User: What is the target, and where does the binder sit?

Reply: It is a CVNH domain-containing protein from Hypocreales fungi, possibly just one domain of it. A nanobody covers a site made of strands and neighbouring loops. All structures here, and every gain, loss or tie, are computational estimates rather than measurements.

User: These are the starting sequences, numbered sequentially rather than by an antibody scheme.

Target: MKYSAIILSAGLVATAAAKDVSVCKGTGFTECIPITSAWTCDNLESKDGRPFVSGKVTSWGSCDIFSKSGCTGISNTVDTDGWSKFPFDVLSIRC

Nanobody: DVQLVESGGGLVQPGGSLRLSCAASESIDPFVRMAWYRQGPGEQRELVAVIRGSGSAEYADSVKGRFTISRDNAKNMVYLLMSNLRPEDTAVYYCNRFRDTPWGQGTQVTVSS

The first step is p.Arg33Ile, in CDR1, where the arginine forms a salt bridge with target Asp42. If the parent sequence, meaning the best so far, acquires this change, which way does binding move?

Reply: Downward, most likely. The variant cannot be placed reliably on the target, perhaps because isoleucine offers the aspartate neither charge nor a hydrogen bond. Arg33 stays.

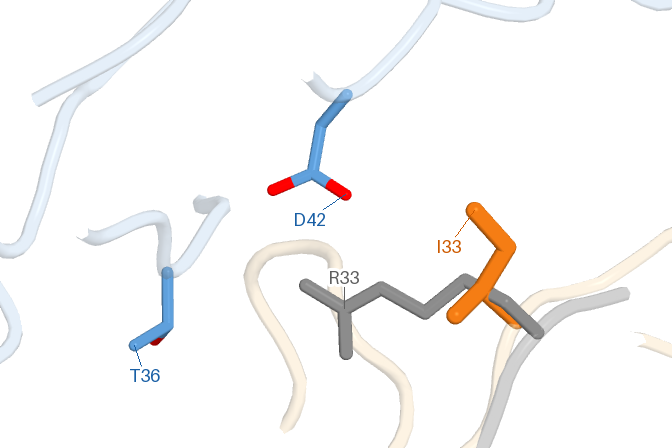
The p.Arg33Ile variant is overlaid on the parent's pose near target Thr36 and Asp42, with the old side chain gray, the new one orange and target residues blue. Each close-up shows one of several predicted models, with close polar atoms joined by dashes; the discussion ignores those that don't recur across predictions.

User: In CDR3, Asp100 only grazes target Pro34. Would you expect p.Asp100Gln to loosen the hold?

Reply: No, it is predicted to tighten it. Gln100 hydrogen-bonds to target Asp20 and Thr36, pairs backbones with Pro34, and rests against Pro34 and Ile35. A longer, neutral amide plausibly suits Asp20 better than another acid, although binder residues 98 and 99 each give up a hydrogen bond. This becomes the parent sequence.

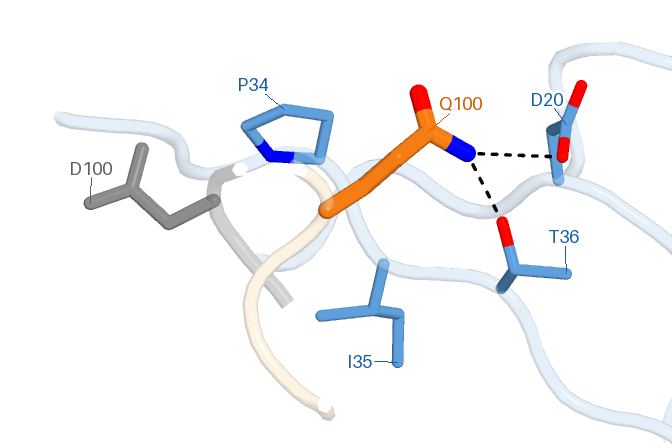
Here p.Asp100Gln appears with target Asp20, Pro34, Ile35 and Thr36.

User: Also in CDR3, Phe98 lies against target Ile35 and Asp42 through Glu45, while Thr101 has no lasting contact. Can p.Phe98Leu + p.Thr101Leu out-bind the parent sequence?

Reply: Yes, by prediction, and both changes carry forward. Leu98 touches Ile35 and Asp42 and restores a backbone hydrogen bond to target Thr36; Leu101 makes no steady contact. The smaller residue 98 may let the backbones settle together, but neither change is isolated.

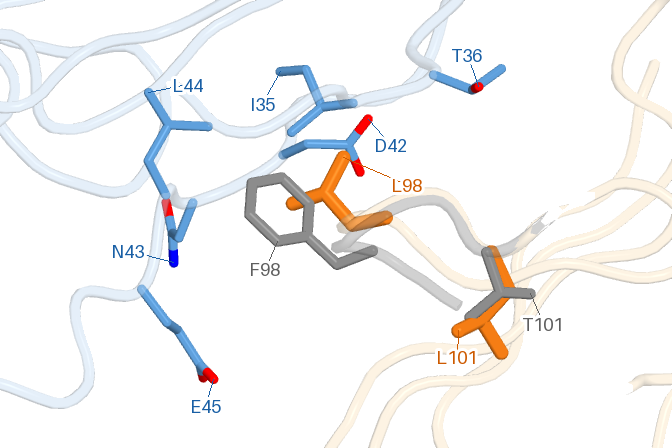
The p.Phe98Leu + p.Thr101Leu close-up includes target Ile35, Thr36 and Asp42 through Glu45.

User: CDR2's Glu58 rests on target Trp39 and Thr40. Where would p.Glu58Tyr take binding?

Reply: Sharply downward, most likely, with no dependable bound arrangement. A rigid ring may not fit where the flexible glutamate lies, so Glu58 remains.

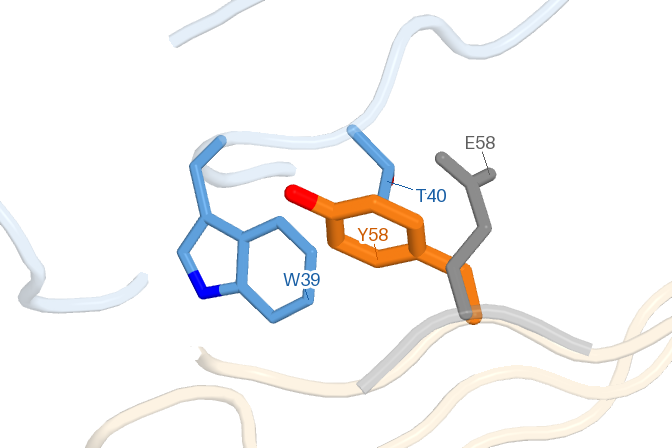
The p.Glu58Tyr variant is overlaid on the parent's pose beside target Trp39 and Thr40.

User: Would p.Ala57Thr + p.Leu98Tyr + p.Gln100Gly + p.Leu101Thr loosen the hold? Leu98 and Gln100 grip the target strand around Ile35; the others have no steady contacts.

Reply: Yes, the modelled hold loosens greatly, and the set is dropped. Tyr98 reaches target Leu44 and hydrogen-bonds to Glu45's backbone, but Gly100 keeps only the backbone bond to Pro34. Neither threonine engages. Losing glutamine's bonds is a plausible cause, though not an isolated one.

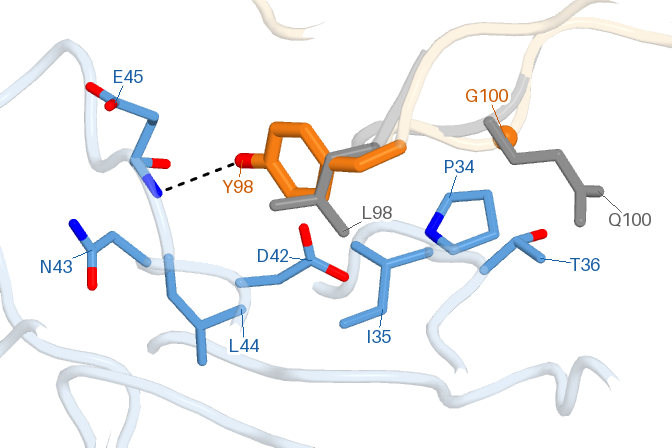
The p.Leu98Tyr and p.Gln100Gly changes appear with target Pro34 through Thr36 and Asp42 through Glu45.

User: Can p.Leu98Tyr + p.Gln100Gly alone, replacing those same strand-gripping residues, out-bind the parent sequence?

Reply: No, it is computed to fall far short and is discarded. Tyr98 again reaches target Leu44 and Glu45, while Gly100 merely brushes Thr36. This pair suffices for a large loss, but the blame cannot be divided between them.

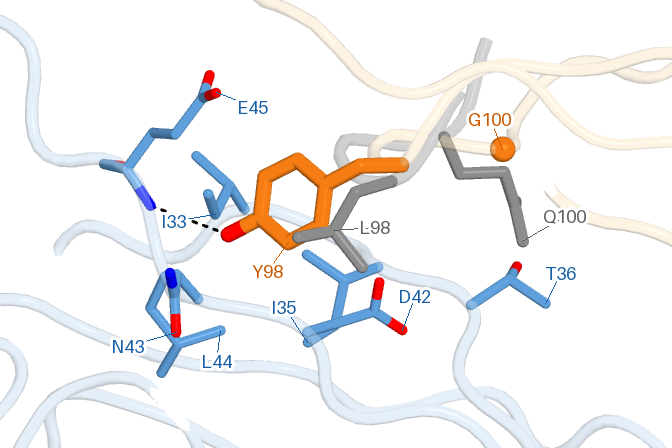
The p.Leu98Tyr + p.Gln100Gly pair is drawn with target Ile33, Ile35, Thr36 and Asp42 through Glu45.

User: CDR3's Arg99 touches target Ile33 and sits near the similarly charged Lys47. Which way would p.Arg99Phe move binding?

Reply: Upward, most likely. Phe99 nestles against target Ile33, Ile35, Leu44 and Phe52, and binder Asp29 gains a salt bridge with Lys47. Covering that hydrophobic patch and removing charge repulsion probably both help. The parent sequence takes Phe99.

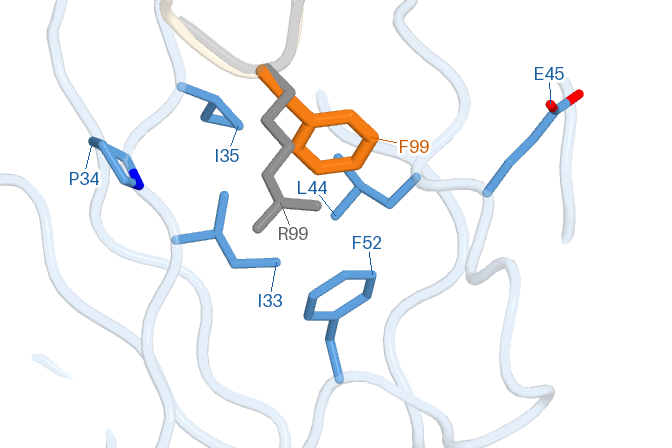
Here p.Arg99Phe appears among target Ile33, Ile35, Leu44 and Phe52.

User: Would p.Asp29Trp + p.Val50Thr + p.Glu58Leu + p.Leu98Gly loosen the hold? Asp29 pairs with target Lys47, CDR2's Val50 and Glu58 meet Thr40, and Leu98 meets Ile35 and Asp42.

Reply: Yes, severely in the prediction, and no credible placement emerges. Removing a salt bridge while altering several packing surfaces may simply be too disruptive, with no single culprit identifiable. None is kept.

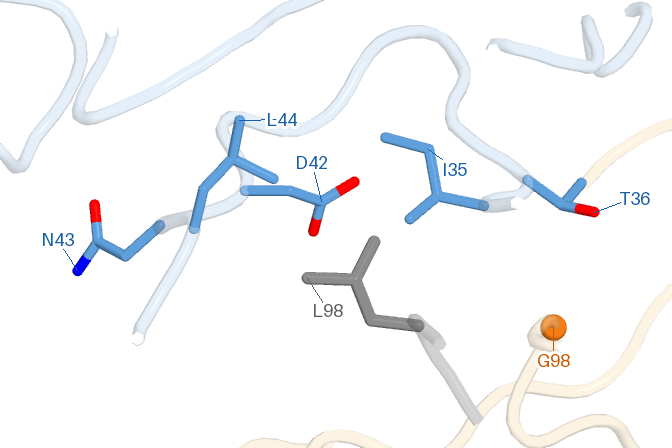
The p.Leu98Gly change is overlaid on the parent's pose near target Ile35, Thr36 and Asp42.

User: Ser54, in CDR2, has no lasting target contact. Can p.Ser54Asp out-bind the parent sequence?

Reply: No, the prediction is roughly a tie. Asp54 also stays clear of the target, so its charge presumably matters little. The parent sequence stands.

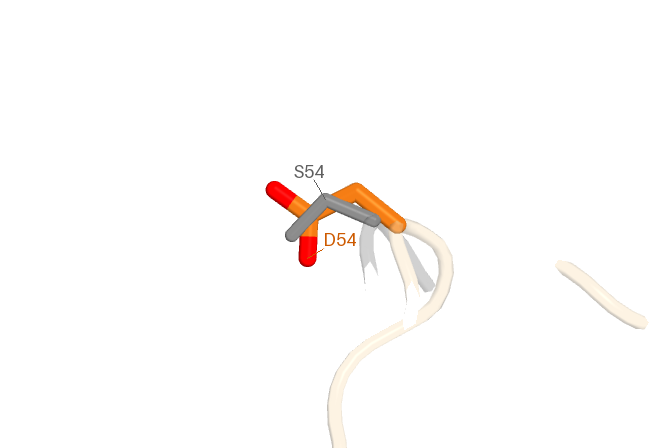
The p.Ser54Asp change has no target residue near enough to draw.

User: Where would p.Phe31Tyr + p.Leu98Phe + p.Phe99Gly + p.Gln100Asp send binding? CDR1's Phe31 has no steady contact; the others line the target strand from Ile33 to Thr36.

Reply: Steeply downward, most likely, leaving the complex uncertain. The set undoes earlier gains at 98 and 100 and strips the ring from 99, probably weakening CDR3's grip as a whole. It is discarded.

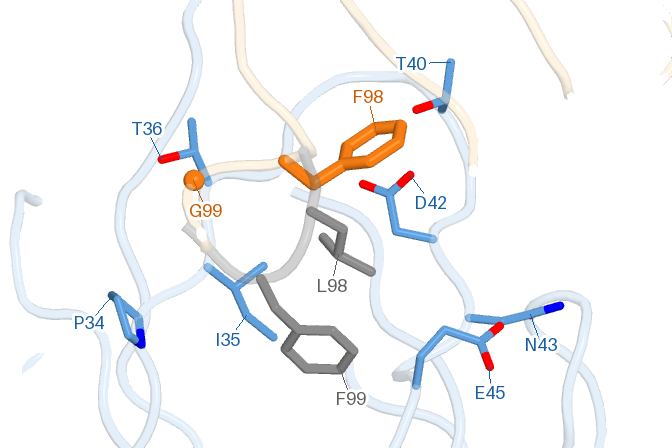
The p.Leu98Phe and p.Phe99Gly changes appear with target Pro34, Ile35, Thr36 and Asp42.

User: Val50 leans on target Thr40. Would p.Val50Gly loosen the hold?

Reply: Yes, it is expected to loosen. Gly50 has no lasting contact, suggesting that even this small nonpolar side chain fills useful space. Val50 stays.

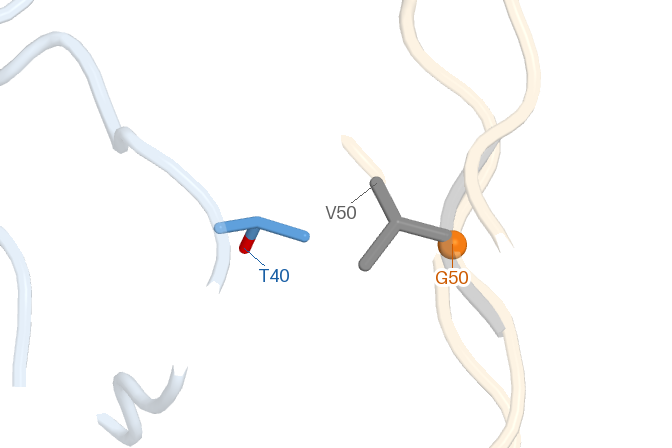
Here p.Val50Gly is drawn beside target Thr40.

User: Can p.Pro30Ser + p.Phe31Ser + p.Val32Ser + p.Ser54Asp out-bind the parent sequence? None of these CDR1 and CDR2 residues steadily touches the target.

Reply: Yes, in the model, and the whole set carries forward. Ser31 just skims target Glu45 and the rest stay clear, so contacts do not explain the gain. Since p.Ser54Asp alone ties, the CDR1 serines probably contribute, perhaps by changing the loop's shape.

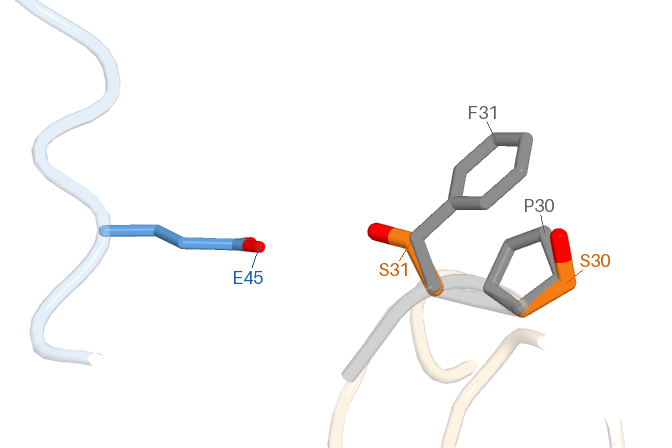
The p.Phe31Ser and p.Pro30Ser changes appear with target Glu45.

User: Arg33 now bonds to target Thr36's backbone as well as Asp42, and Leu98 meets Ile35, Thr36 and Asp42. Which way would p.Arg33Met + p.Leu98Val move binding?

Reply: Far downward, most likely, so neither is kept. Met33 only brushes target Thr40 through Asp42, and Val98 retains just Asp42. Binder Phe99 also slips off Ile33 and Phe52, and Gln100 loses Asp20. The missing charge and shorter side chain may together unseat CDR3.

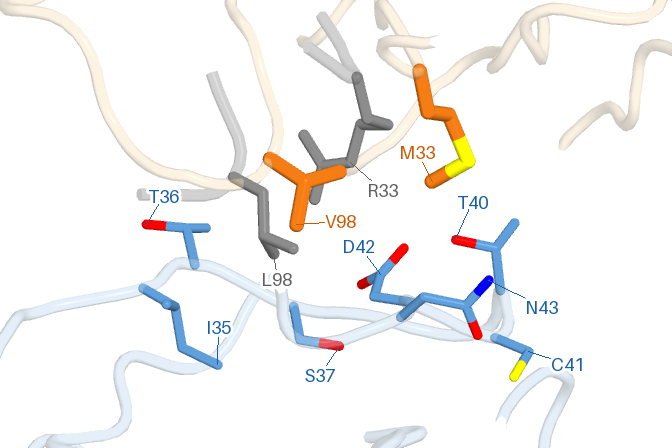
The p.Arg33Met + p.Leu98Val close-up includes target Ile35, Thr36, Thr40 and Asp42.

User: CDR2's Tyr59 grazes target Trp39, and Phe99 covers the hydrophobic patch. Would p.Tyr59Lys + p.Phe99Val loosen the hold?

Reply: No, the predicted hold is about unchanged, and the parent sequence stands. Lys59 still grazes Trp39, while Val99 keeps only target Ile33. Contacts do not explain the tie; a smaller hydrophobic residue may suffice, or the lysine may compensate.

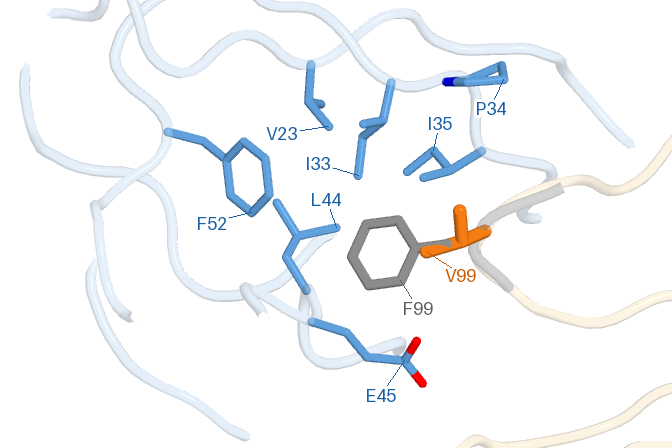
Here p.Phe99Val appears with target Ile33, Ile35, Leu44 and Phe52.

User: Can p.Phe99Gly, removing the ring that touches target Ile33, Ile35, Leu44 and Phe52, out-bind the parent sequence?

Reply: No, it is predicted to fall far short. Gly99 only skims target Pro34 through Thr36, and binder Gln100 loses Asp20 and Pro34. A side chain at 99 seems to steady its neighbour too, so Phe99 stays.

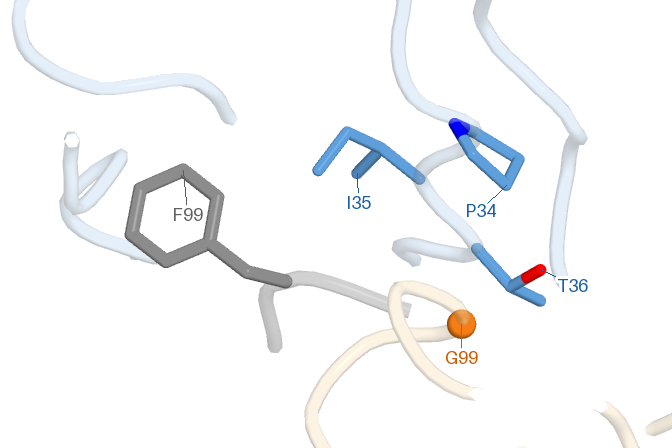
For p.Phe99Gly, the parent is overlaid on the variant's pose beside target Pro34, Ile35 and Thr36.

User: With Phe99 on that patch and Gln100 bonded to target Asp20, Pro34 and Thr36, where would p.Phe99Leu + p.Gln100Asn take binding?

Reply: Downward, most likely, and the pair is dropped. Leu99 touches only target Ile33 and Pro34. Asn100 keeps the Pro34 and Thr36 bonds but misses Asp20. Given the tie involving Val99, the shorter amide is a reasonable suspect, though it is not tried alone.

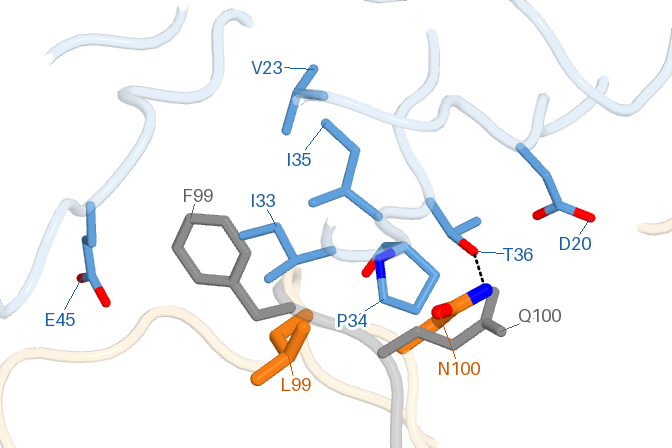
The p.Phe99Leu + p.Gln100Asn pair appears with target Asp20 and Ile33 through Thr36.

User: Would p.Arg33His, replacing the arginine bonded to target Thr36 and Asp42, loosen the hold?

Reply: Yes, by prediction. His33 hydrogen-bonds to Asp42, but the salt bridge and Thr36 bond vanish, and binder Val50 leaves target Thr40. Shorter and mostly uncharged, histidine seems only a partial substitute. Arg33 stays.

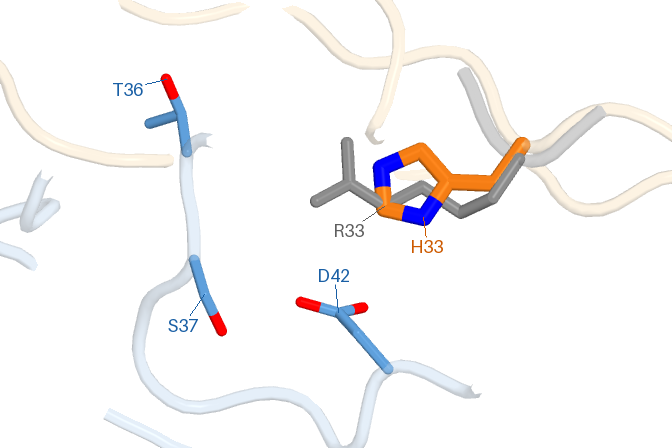
Here p.Arg33His is drawn with target Thr36, Ser37 and Asp42.

User: Which design comes out best overall?

Reply: The one carrying p.Pro30Ser + p.Phe31Ser + p.Val32Ser + p.Ser54Asp + p.Phe98Leu + p.Arg99Phe + p.Asp100Gln + p.Thr101Leu. It is predicted to bind far better than the start, with a confidently modelled interface.

Its sequence: DVQLVESGGGLVQPGGSLRLSCAASESIDSSSRMAWYRQGPGEQRELVAVIRGDGSAEYADSVKGRFTISRDNAKNMVYLLMSNLRPEDTAVYYCNRLFQLPWGQGTQVTVSS

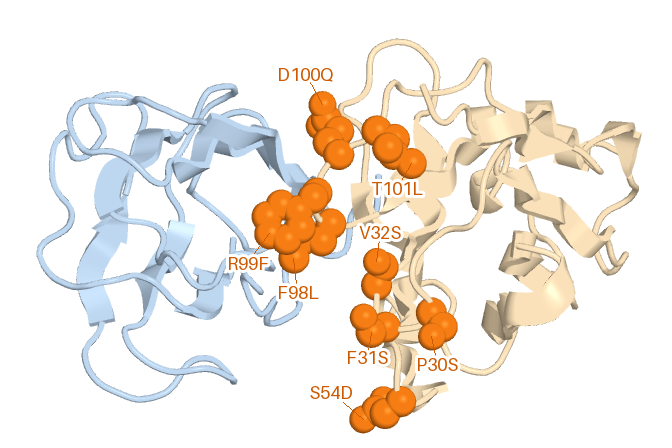
The whole complex shows the target in pale blue, the binder in pale orange and side chains differing from the start as orange spheres.

User: What does this target want from a binder?

Reply: The predictions favor a CDR3 lying along the target's Ile33 to Thr36 strand: leucine at 98, a hydrophobic side chain at 99, with phenylalanine covering the patch most fully, and glutamine at 100 reaching target Asp20. They favor Arg33 opposite target Asp42, and Val50 and Glu58 against target Thr40. Serines at binder positions 30 to 32 appear helpful as a group.

Binder Asp29 pairs with target Lys47 and binder Arg52 with Cys41's backbone, while framework residues, notably Leu47, meet target Ala16, Ala18, Trp39 and Trp60. None of these binder positions is changed alone, so their needs are less certain.

The predictions disfavor losing arginine at 33, glycine at 50 or 99, tyrosine at 58, a positive charge at 99 near target Lys47, and an acid at 100 near target Asp20.